The target is a WYL domain-containing protein from Myxococcota, and the sequence shown may be just one domain of it.

Target sequence: MSRADRLMDLVDVPRVREGAGAPPPELLRLFERAFTGGVGLGFAYVHREGHATMRRVEPHGLLVEPPVWYVVARDVDKGEPRTFRMDRIARPRLLPEVQFRPDPALVDAQLPDRERWRPLTAP

The site spans several strands and their neighbouring loops and helices, mixing charged side chains with aromatic and aliphatic ones. The binder is a 116-residue nanobody, numbered sequentially along its chain rather than by an antibody convention.

Starting design: EVQLQASGGGLVQAGGSLRLSCAASRSIEDAIRSGWYRQAPGKQRELVASIALSGSTNYPDSVKGRFAISRDNAENTVYLQMNSLKPEDTAVYYCNTLIDDSRAFWGQGTQVTVSS

Folding the sequences together gives this model.
């Protein structure tokens, strides 16, 4: 099984770095660890009106649309794809009990526009 | 759940214009991205226009300068203005929207036929 081609490219950090809505470095680091390690990510998701719900997800990709960054994921409890604004994620943590393989097809199904974006590639 | 209703297709002569509408059953003000796609017989579905939350738009070269996507949040509707239509624009056109904390939703297709 190959995790070899996580096709969203983050190497051009200066171009995306200082936009409004960029995630805290710690959140981005936890995303990277969950993605490369094939383990889940847990967090409180804070909706527009301030309501929070707890989420357990498989983080399959990262969409950067300045000024907003998103996690493209599968919601473990609902069993379906979800895309989350990173600026609405609070108290993120790794979930070693959730294991998965990143799936570019899940990302493509949410965002059929492969000519415009590439899946994340881990160093 | 979001219901999307695509409309505005029809038969038009080459060089003509059409405006497609994609009406959503609820607010799309916070949509991550909305888009229009088309599929001609025997071809894969392709993106023809997208609009992001920021209002930033994207078009493939085949339609750039001829097609324009826009969003009316008060009417929960995304539009595709198609100008200078060519026979090769003949296809079924589909709209979609990707909502925060949700999956993508798709409308039914609307046929656009461009005659010589």
């Amino acid at each position: 099984m190959s995790r070899a081609d996580r096709l969203m490219d983050l190497v051009d950090v200066p171009r995306v770095r200082e936009g409004a809505g960029a995630p805290p470095p710690e959140l981005l680091r936890l995303f990277e660890r969950a993605f490369t390690g094939g383990v889940g990510l847990g967090f409180a998701y804070v909706h527009r009106e301030g309501h929070a719900t707890m989420r357990r997800v498989e983080p399959h990709g990262l969409l950067v649309e300045p000024p907003v960054w998103y996690v493209v994921a599968r919601d473990v409890d609902k069993g379906e794809p979800r895309t989350f604004r990173m600026d609405r994620i609070a108290r993120p943590r790794l979930l070693p009990e959730v294991q998965f393989r990143p799936d570019p097809a899940l990302v493509d199904a949410q965002l059929p526009d492969r000519e415009r974006w590439r899946p994340l590639t881990a160093p | 759940e979001v219901q999307l209703q695509a409309s505005g297709g029809g038969l038009v002569q080459a060089g003509g214009s059409l405006r497609l509408s994609c009406a959503a059953s609820r607010s799309i003000e916070d949509a991550i991205r909305s888009g229009w796609y088309r599929q001609a017989p025997g071809k894969q579905r392709e993106l023809v226009a997208s609009i992001a939350l920021s209002g930033s738009t994207n078009y493939p070269d085949s339609v750039k300068g001829r097609f324009a996507i826009s969003r009316d949040n008060a009417e929960n509707t995304v539009y595709l203005q198609m100008n200078s239509l060519k026979p090769e624009d003949t296809a079924v056109y589909y709209c979609n929207t990707l909502i925060d904390d949700s999956r993508a939703f798709w409308g039914q297709g609307t046929q656009v036929t461009v005659s010589s």

At the start, the binder's CDR3 lies against the target's strands, with D100 and D101 near target R88 and R55. In CDR1, I32 rests on target Y70 and T83, while framework Y37 and W106 meet target P112. Nothing here is measured in a lab: all structures and outcomes are computed predictions.

Each candidate is made from, and compared with, the baseline, meaning the best design so far. Mutations are always in the binder.

## Candidate 1: S102->K

S102, in CDR3, only grazes target P81, R82, T83 and Q110. With lysine there, predicted binding is about the same, and the baseline stays. The new positive charge sits near target R82, while binder D101 gains contact with target F84. Neither seems to matter much on balance.

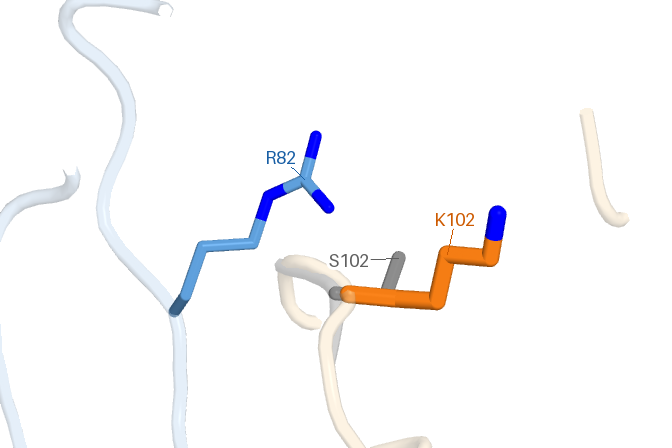
S102->K beside target R82, with the old side chain gray, the new one orange and target residues blue. In every panel, a dashed line is a polar contact in that particular model; the text follows the consensus of the predictions, so the two can differ.

## Candidate 2: A52->Y

A52, in CDR2, has only marginal contact with target E65. The tyrosine variant is predicted to bind more tightly and becomes the baseline.

Y52 lies against target L63, E65 and R116 and hydrogen-bonds to D113. Binder S54 gains a hydrogen bond to target E65, and binder D30 a salt bridge to target R88. Binder R33 loses both its salt bridge with E65 and its like-charge approach to R116. The ring probably fills space that alanine leaves empty.

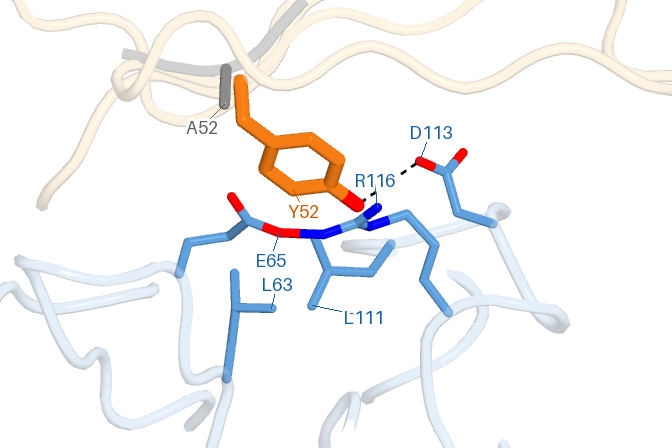
A52->Y with target L63, E65, L111, D113 and R116.

## Candidate 3: R103->P

R103, in CDR3, forms a salt bridge with target E80. Proline ranks about level with it and is not kept. It rests against target E80 and R82, and binder S102 loses a backbone hydrogen bond to target Q110. Either the salt bridge contributes little or the new packing makes up for it.

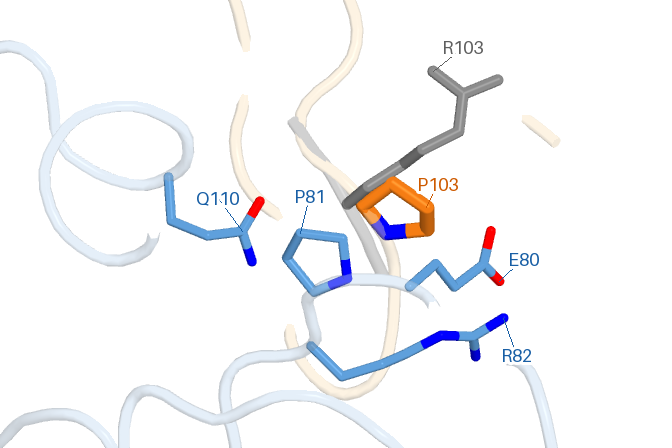
R103->P with target E80, P81, R82 and Q110.

## Candidate 4: D30->N

D30, in CDR1, pairs with target R48 and R88. The predicted effect of removing its charge is neutral, so the baseline is unchanged. N30 merely brushes R48, and binder E29 loses its own salt bridge to that arginine. These ion pairs appear dispensable, perhaps because water competes well for them.

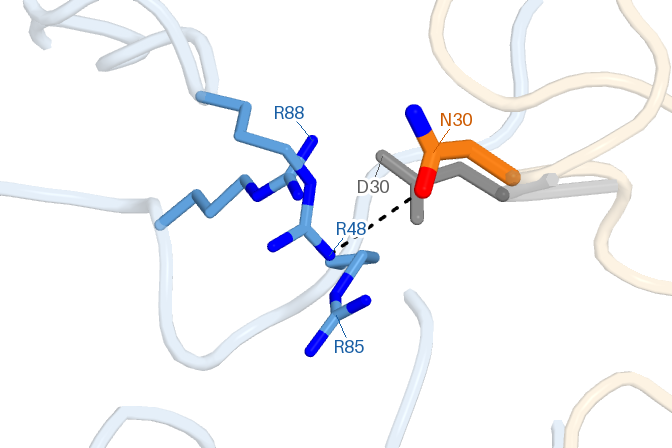
D30->N with target R48, R85 and R88.

## Candidate 5: D100->Q

D100, in CDR3, hydrogen-bonds to target Y45, leans on R85 and forms a salt bridge with R88. Glutamine makes no clear difference to predicted binding and is set aside. It gives up the salt bridge but keeps the hydrogen bond and sits against Y45 and R85. A neutral polar group therefore seems sufficient here.

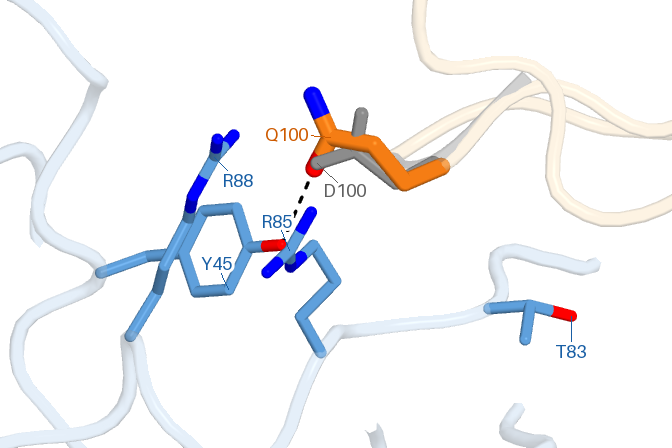
D100->Q with target Y45, T83, R85 and R88.

## Candidate 6: R33->Y

R33, in CDR1, lies against target D113 and forms a salt bridge with it. The tyrosine variant ranks about the same, and arginine stays. Y33 covers target L111 and D113, while binder L98 loses contact with L111 and several CDR3 contacts shift. The position apparently accepts a large side chain without a positive charge.

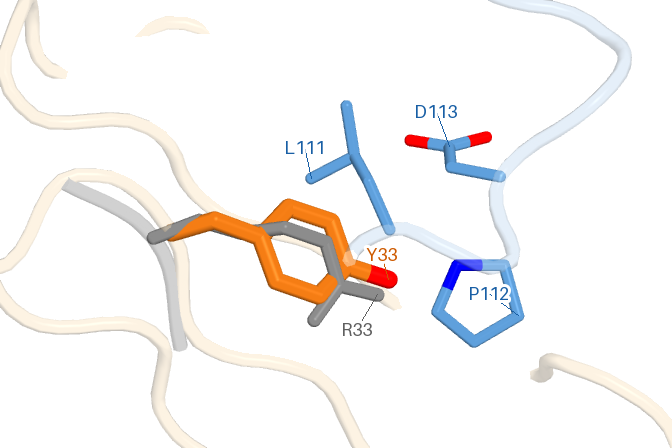
R33->Y with target L111, P112 and D113.

## Candidate 7: S56->Y

S56, in CDR2, is barely within reach of target E65 and R116. Predicted binding holds steady with tyrosine, which is not carried forward. Y56 rests on target R116 and hydrogen-bonds to it, while binder R33 loses its packing against target D113. Added contact alone evidently does not ensure a higher rank.

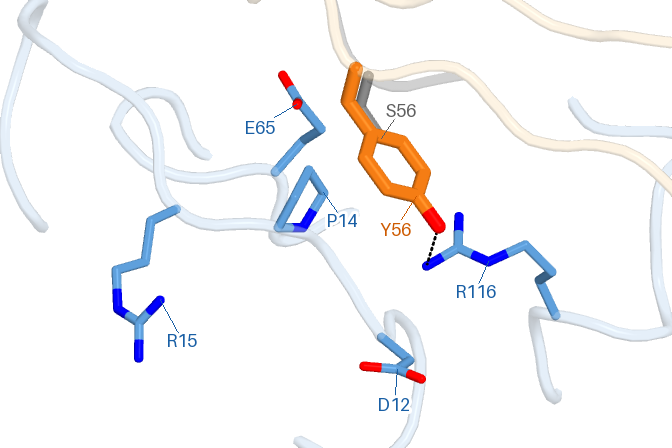
S56->Y with target D12, P14, R15, E65 and R116.

## Candidate 8: R33->D + S50->D

Both positions face target D113: R33 through packing and a salt bridge, and S50, in CDR2, through a hydrogen bond. The pair is predicted to impair binding severely and is rejected.

The model cannot place this binder with confidence, so there are no new contacts to interpret. Two carboxylates aimed at an aspartate would be expected to repel it, which is a plausible cause. The loss cannot be assigned to either mutation alone.

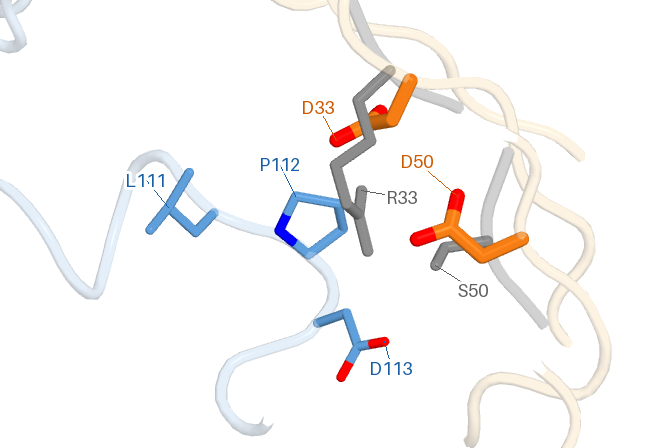
R33->D + S50->D with target L111, P112 and D113.

## Candidate 9: Y52->F

Y52 contacts target L63, E65 and R116, and its hydroxyl can account for the hydrogen bond to D113. Phenylalanine ranks about equal, and the baseline keeps tyrosine. F52 retains only the packing on E65, while binder D100 and S102 gain hydrogen bonds to the target backbone. This suggests that the advantage over alanine comes from the ring rather than the hydroxyl.

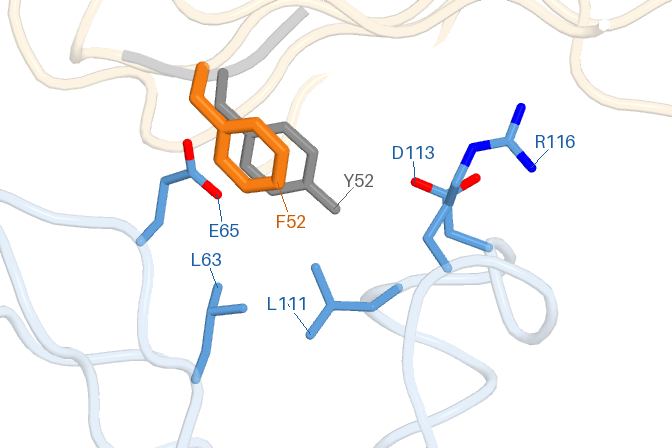
Y52->F with target L63, E65, L111, D113 and R116.

## Candidate 10: I32->M + N58->T

I32, in CDR1, sits on target Y70 and T83, and N58, in CDR2, lies against target R116. The double mutant is predicted to bind more weakly and is dropped.

M32 touches the same two residues, while T58 meets target D113 and hydrogen-bonds to R116. The contacts do not explain the decline. Flexible methionine may fit less well than branched isoleucine, but either mutation could be responsible.

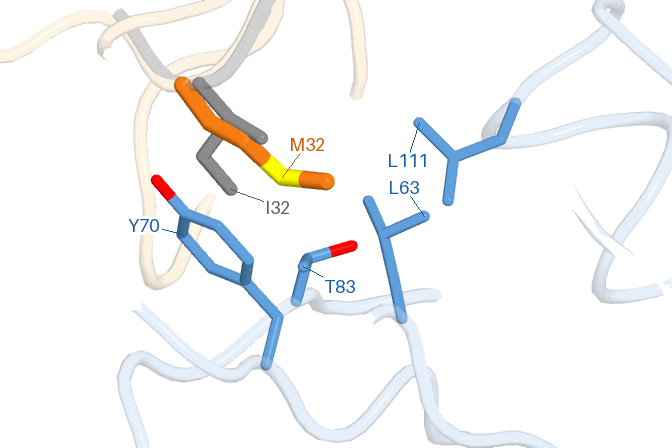
I32->M, one of the two mutations, with target L63, Y70, T83 and L111.

## Candidate 11: L53->Y

L53, in CDR2, makes only glancing contact with target Y70 and R85. The predicted effect of tyrosine is positive, and it joins the baseline.

Y53 settles against target V68, probably covering nonpolar surface that leucine misses. CDR3 also adjusts: binder D100 and S102 gain hydrogen bonds to the backbone of target R85 and T83, while contacts with target F84 and Q110 are lost. Those two hydrogen bonds also appear in candidate 9 without benefit, making the V68 contact the likelier explanation.

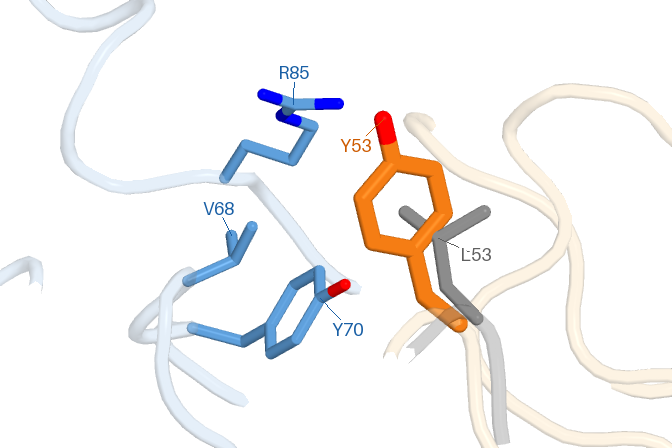
L53->Y with target V68, Y70 and R85.

## Candidate 12: I99->L + A104->L

In CDR3, I99 hardly reaches target T83, and A104 makes a backbone hydrogen bond to target Q110. Together the mutations are predicted to improve binding, and both enter the baseline.

L99 remains just as peripheral. L104 keeps the hydrogen bond and adds side-chain contact with target Q110 and P112, and binder D101 and S102 regain their contacts with target F84 and Q110. Leucine suits the nonpolar ring of a proline, so the new packing is a plausible reason, although neither mutation is tested alone.

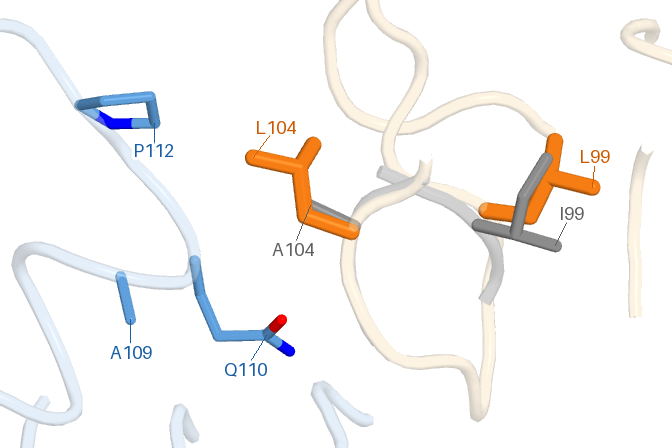
I99->L + A104->L with target A109, Q110 and P112.

## Candidate 13: N58->Q

In the current baseline, N58 hydrogen-bonds to target R116. Lengthening it to glutamine leaves the ranking essentially unchanged, and asparagine stays. Q58 only skims target E115 and R116, so that hydrogen bond seems to count for little.

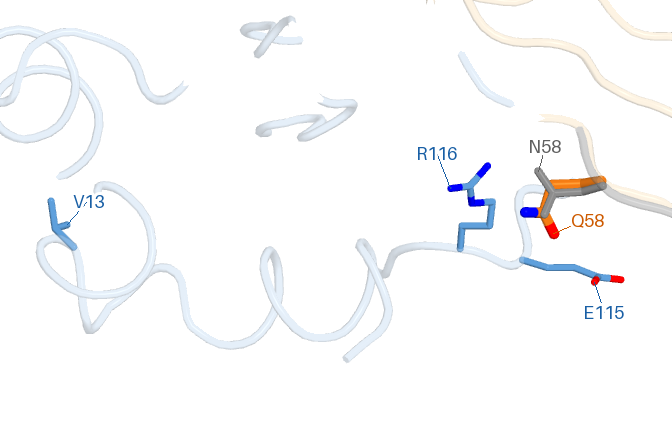
N58->Q with target V13, E115 and R116.

## Candidate 14: Y52->S + L98->I

Y52 now rests on target E65, and L98, in CDR3, on target Q110 and L111. This candidate ranks lower and is discarded.

S52 scarcely reaches E65, and I98 keeps Q110 but loses L111. Binder S54 and Y37 lose their hydrogen bonds to target E65 and the P112 backbone. Binder R33 again pairs with E65, close to the like charge of R116, as it does with alanine at 52. Losing the ring fits the earlier results at that position, but L98->I may also contribute.

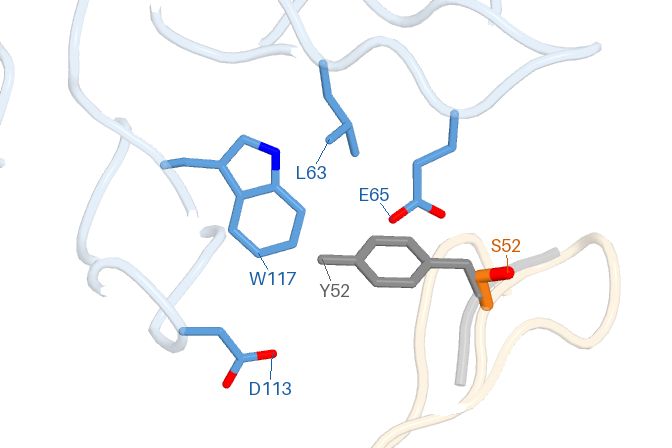
Y52->S, one of the two mutations, with target L63, E65, D113 and W117.

## Candidate 15: D100->E

D100 hydrogen-bonds to target Y45, lies against Y45 and R85, and pairs with R88. Glutamate is predicted to bind about as well and is not adopted. It preserves the hydrogen bond and salt bridge, with some packing moving from R85 to R88. All three residues tried here reach Y45, which may explain why they are interchangeable.

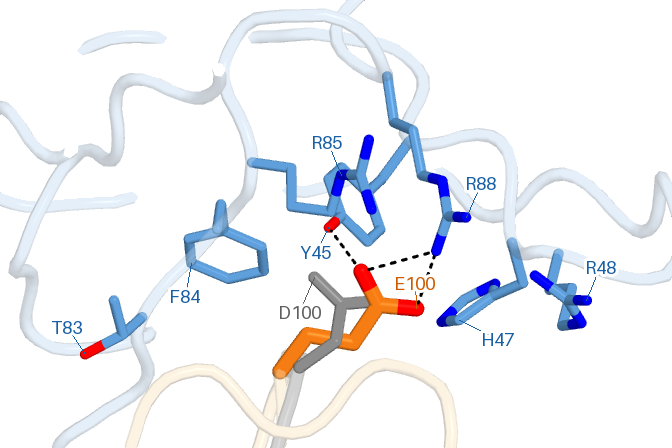
D100->E with target Y45, H47, R48, T83, F84, R85 and R88.

## Candidate 16: E29->Q

E29, in CDR1, forms a salt bridge with target R48. The predicted effect of glutamine is negligible, and the baseline stands. Q29 still lies against R48, while binder D100 loses its packing on target Y45 and R85. As at position 30, the charge seems optional.

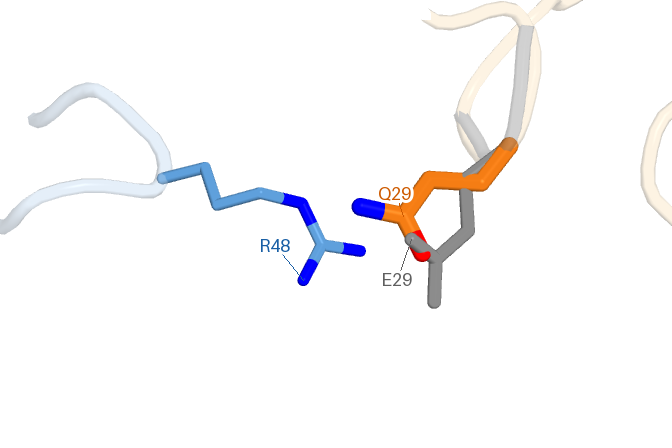
E29->Q with target R48.

## The resulting design

The best design is candidate 12, carrying A52->Y + L53->Y + I99->L + A104->L. It ranks far higher than the start, and its interface is predicted with confidence.

Final design: EVQLQASGGGLVQAGGSLRLSCAASRSIEDAIRSGWYRQAPGKQRELVASIYYSGSTNYPDSVKGRFAISRDNAENTVYLQMNSLKPEDTAVYYCNTLLDDSRLFWGQGTQVTVSS

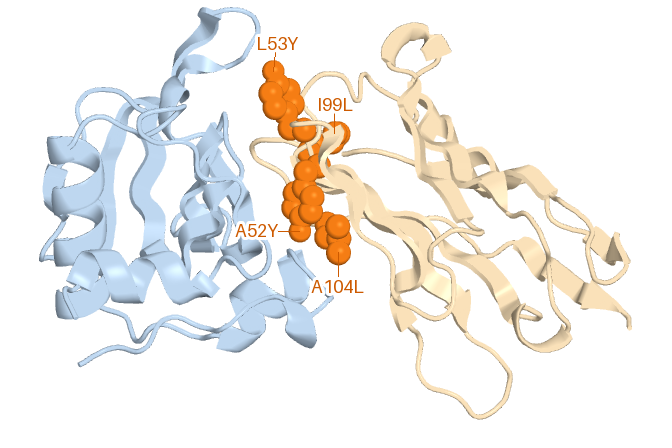
The whole final complex, with the target pale blue, the binder pale orange and side chains that differ from the start as orange spheres.

## What the target wants

The predictions favor bulky side chains at a few underfilled spots. Binder position 52 does best with an aromatic ring against target E65, either tyrosine or phenylalanine, and position 53 with tyrosine against target V68. Leucine at 104, on target Q110 and P112, is favored in combination with L99.

The rest of the modelled interface rests on binder I32 against target Y70 and T83, L98 against Q110 and L111, and Y37 and W106 at P112. Binder D101 pairs with target R55 and R82 and hydrogen-bonds to the T83 backbone. D101, Y37 and W106 are never mutated, so their importance is inferred from contacts alone. Binder position 100 accepts aspartate, glutamate or glutamine, each bonding to target Y45.

Salt bridges from binder positions 29, 30, 33, 100 and 103 can each be given up with little predicted change. The predictions argue most strongly against placing acidic residues at both 33 and 50, facing target D113. They also disfavor shrinking 52 to serine alongside L98->I, and combining I32->M with N58->T.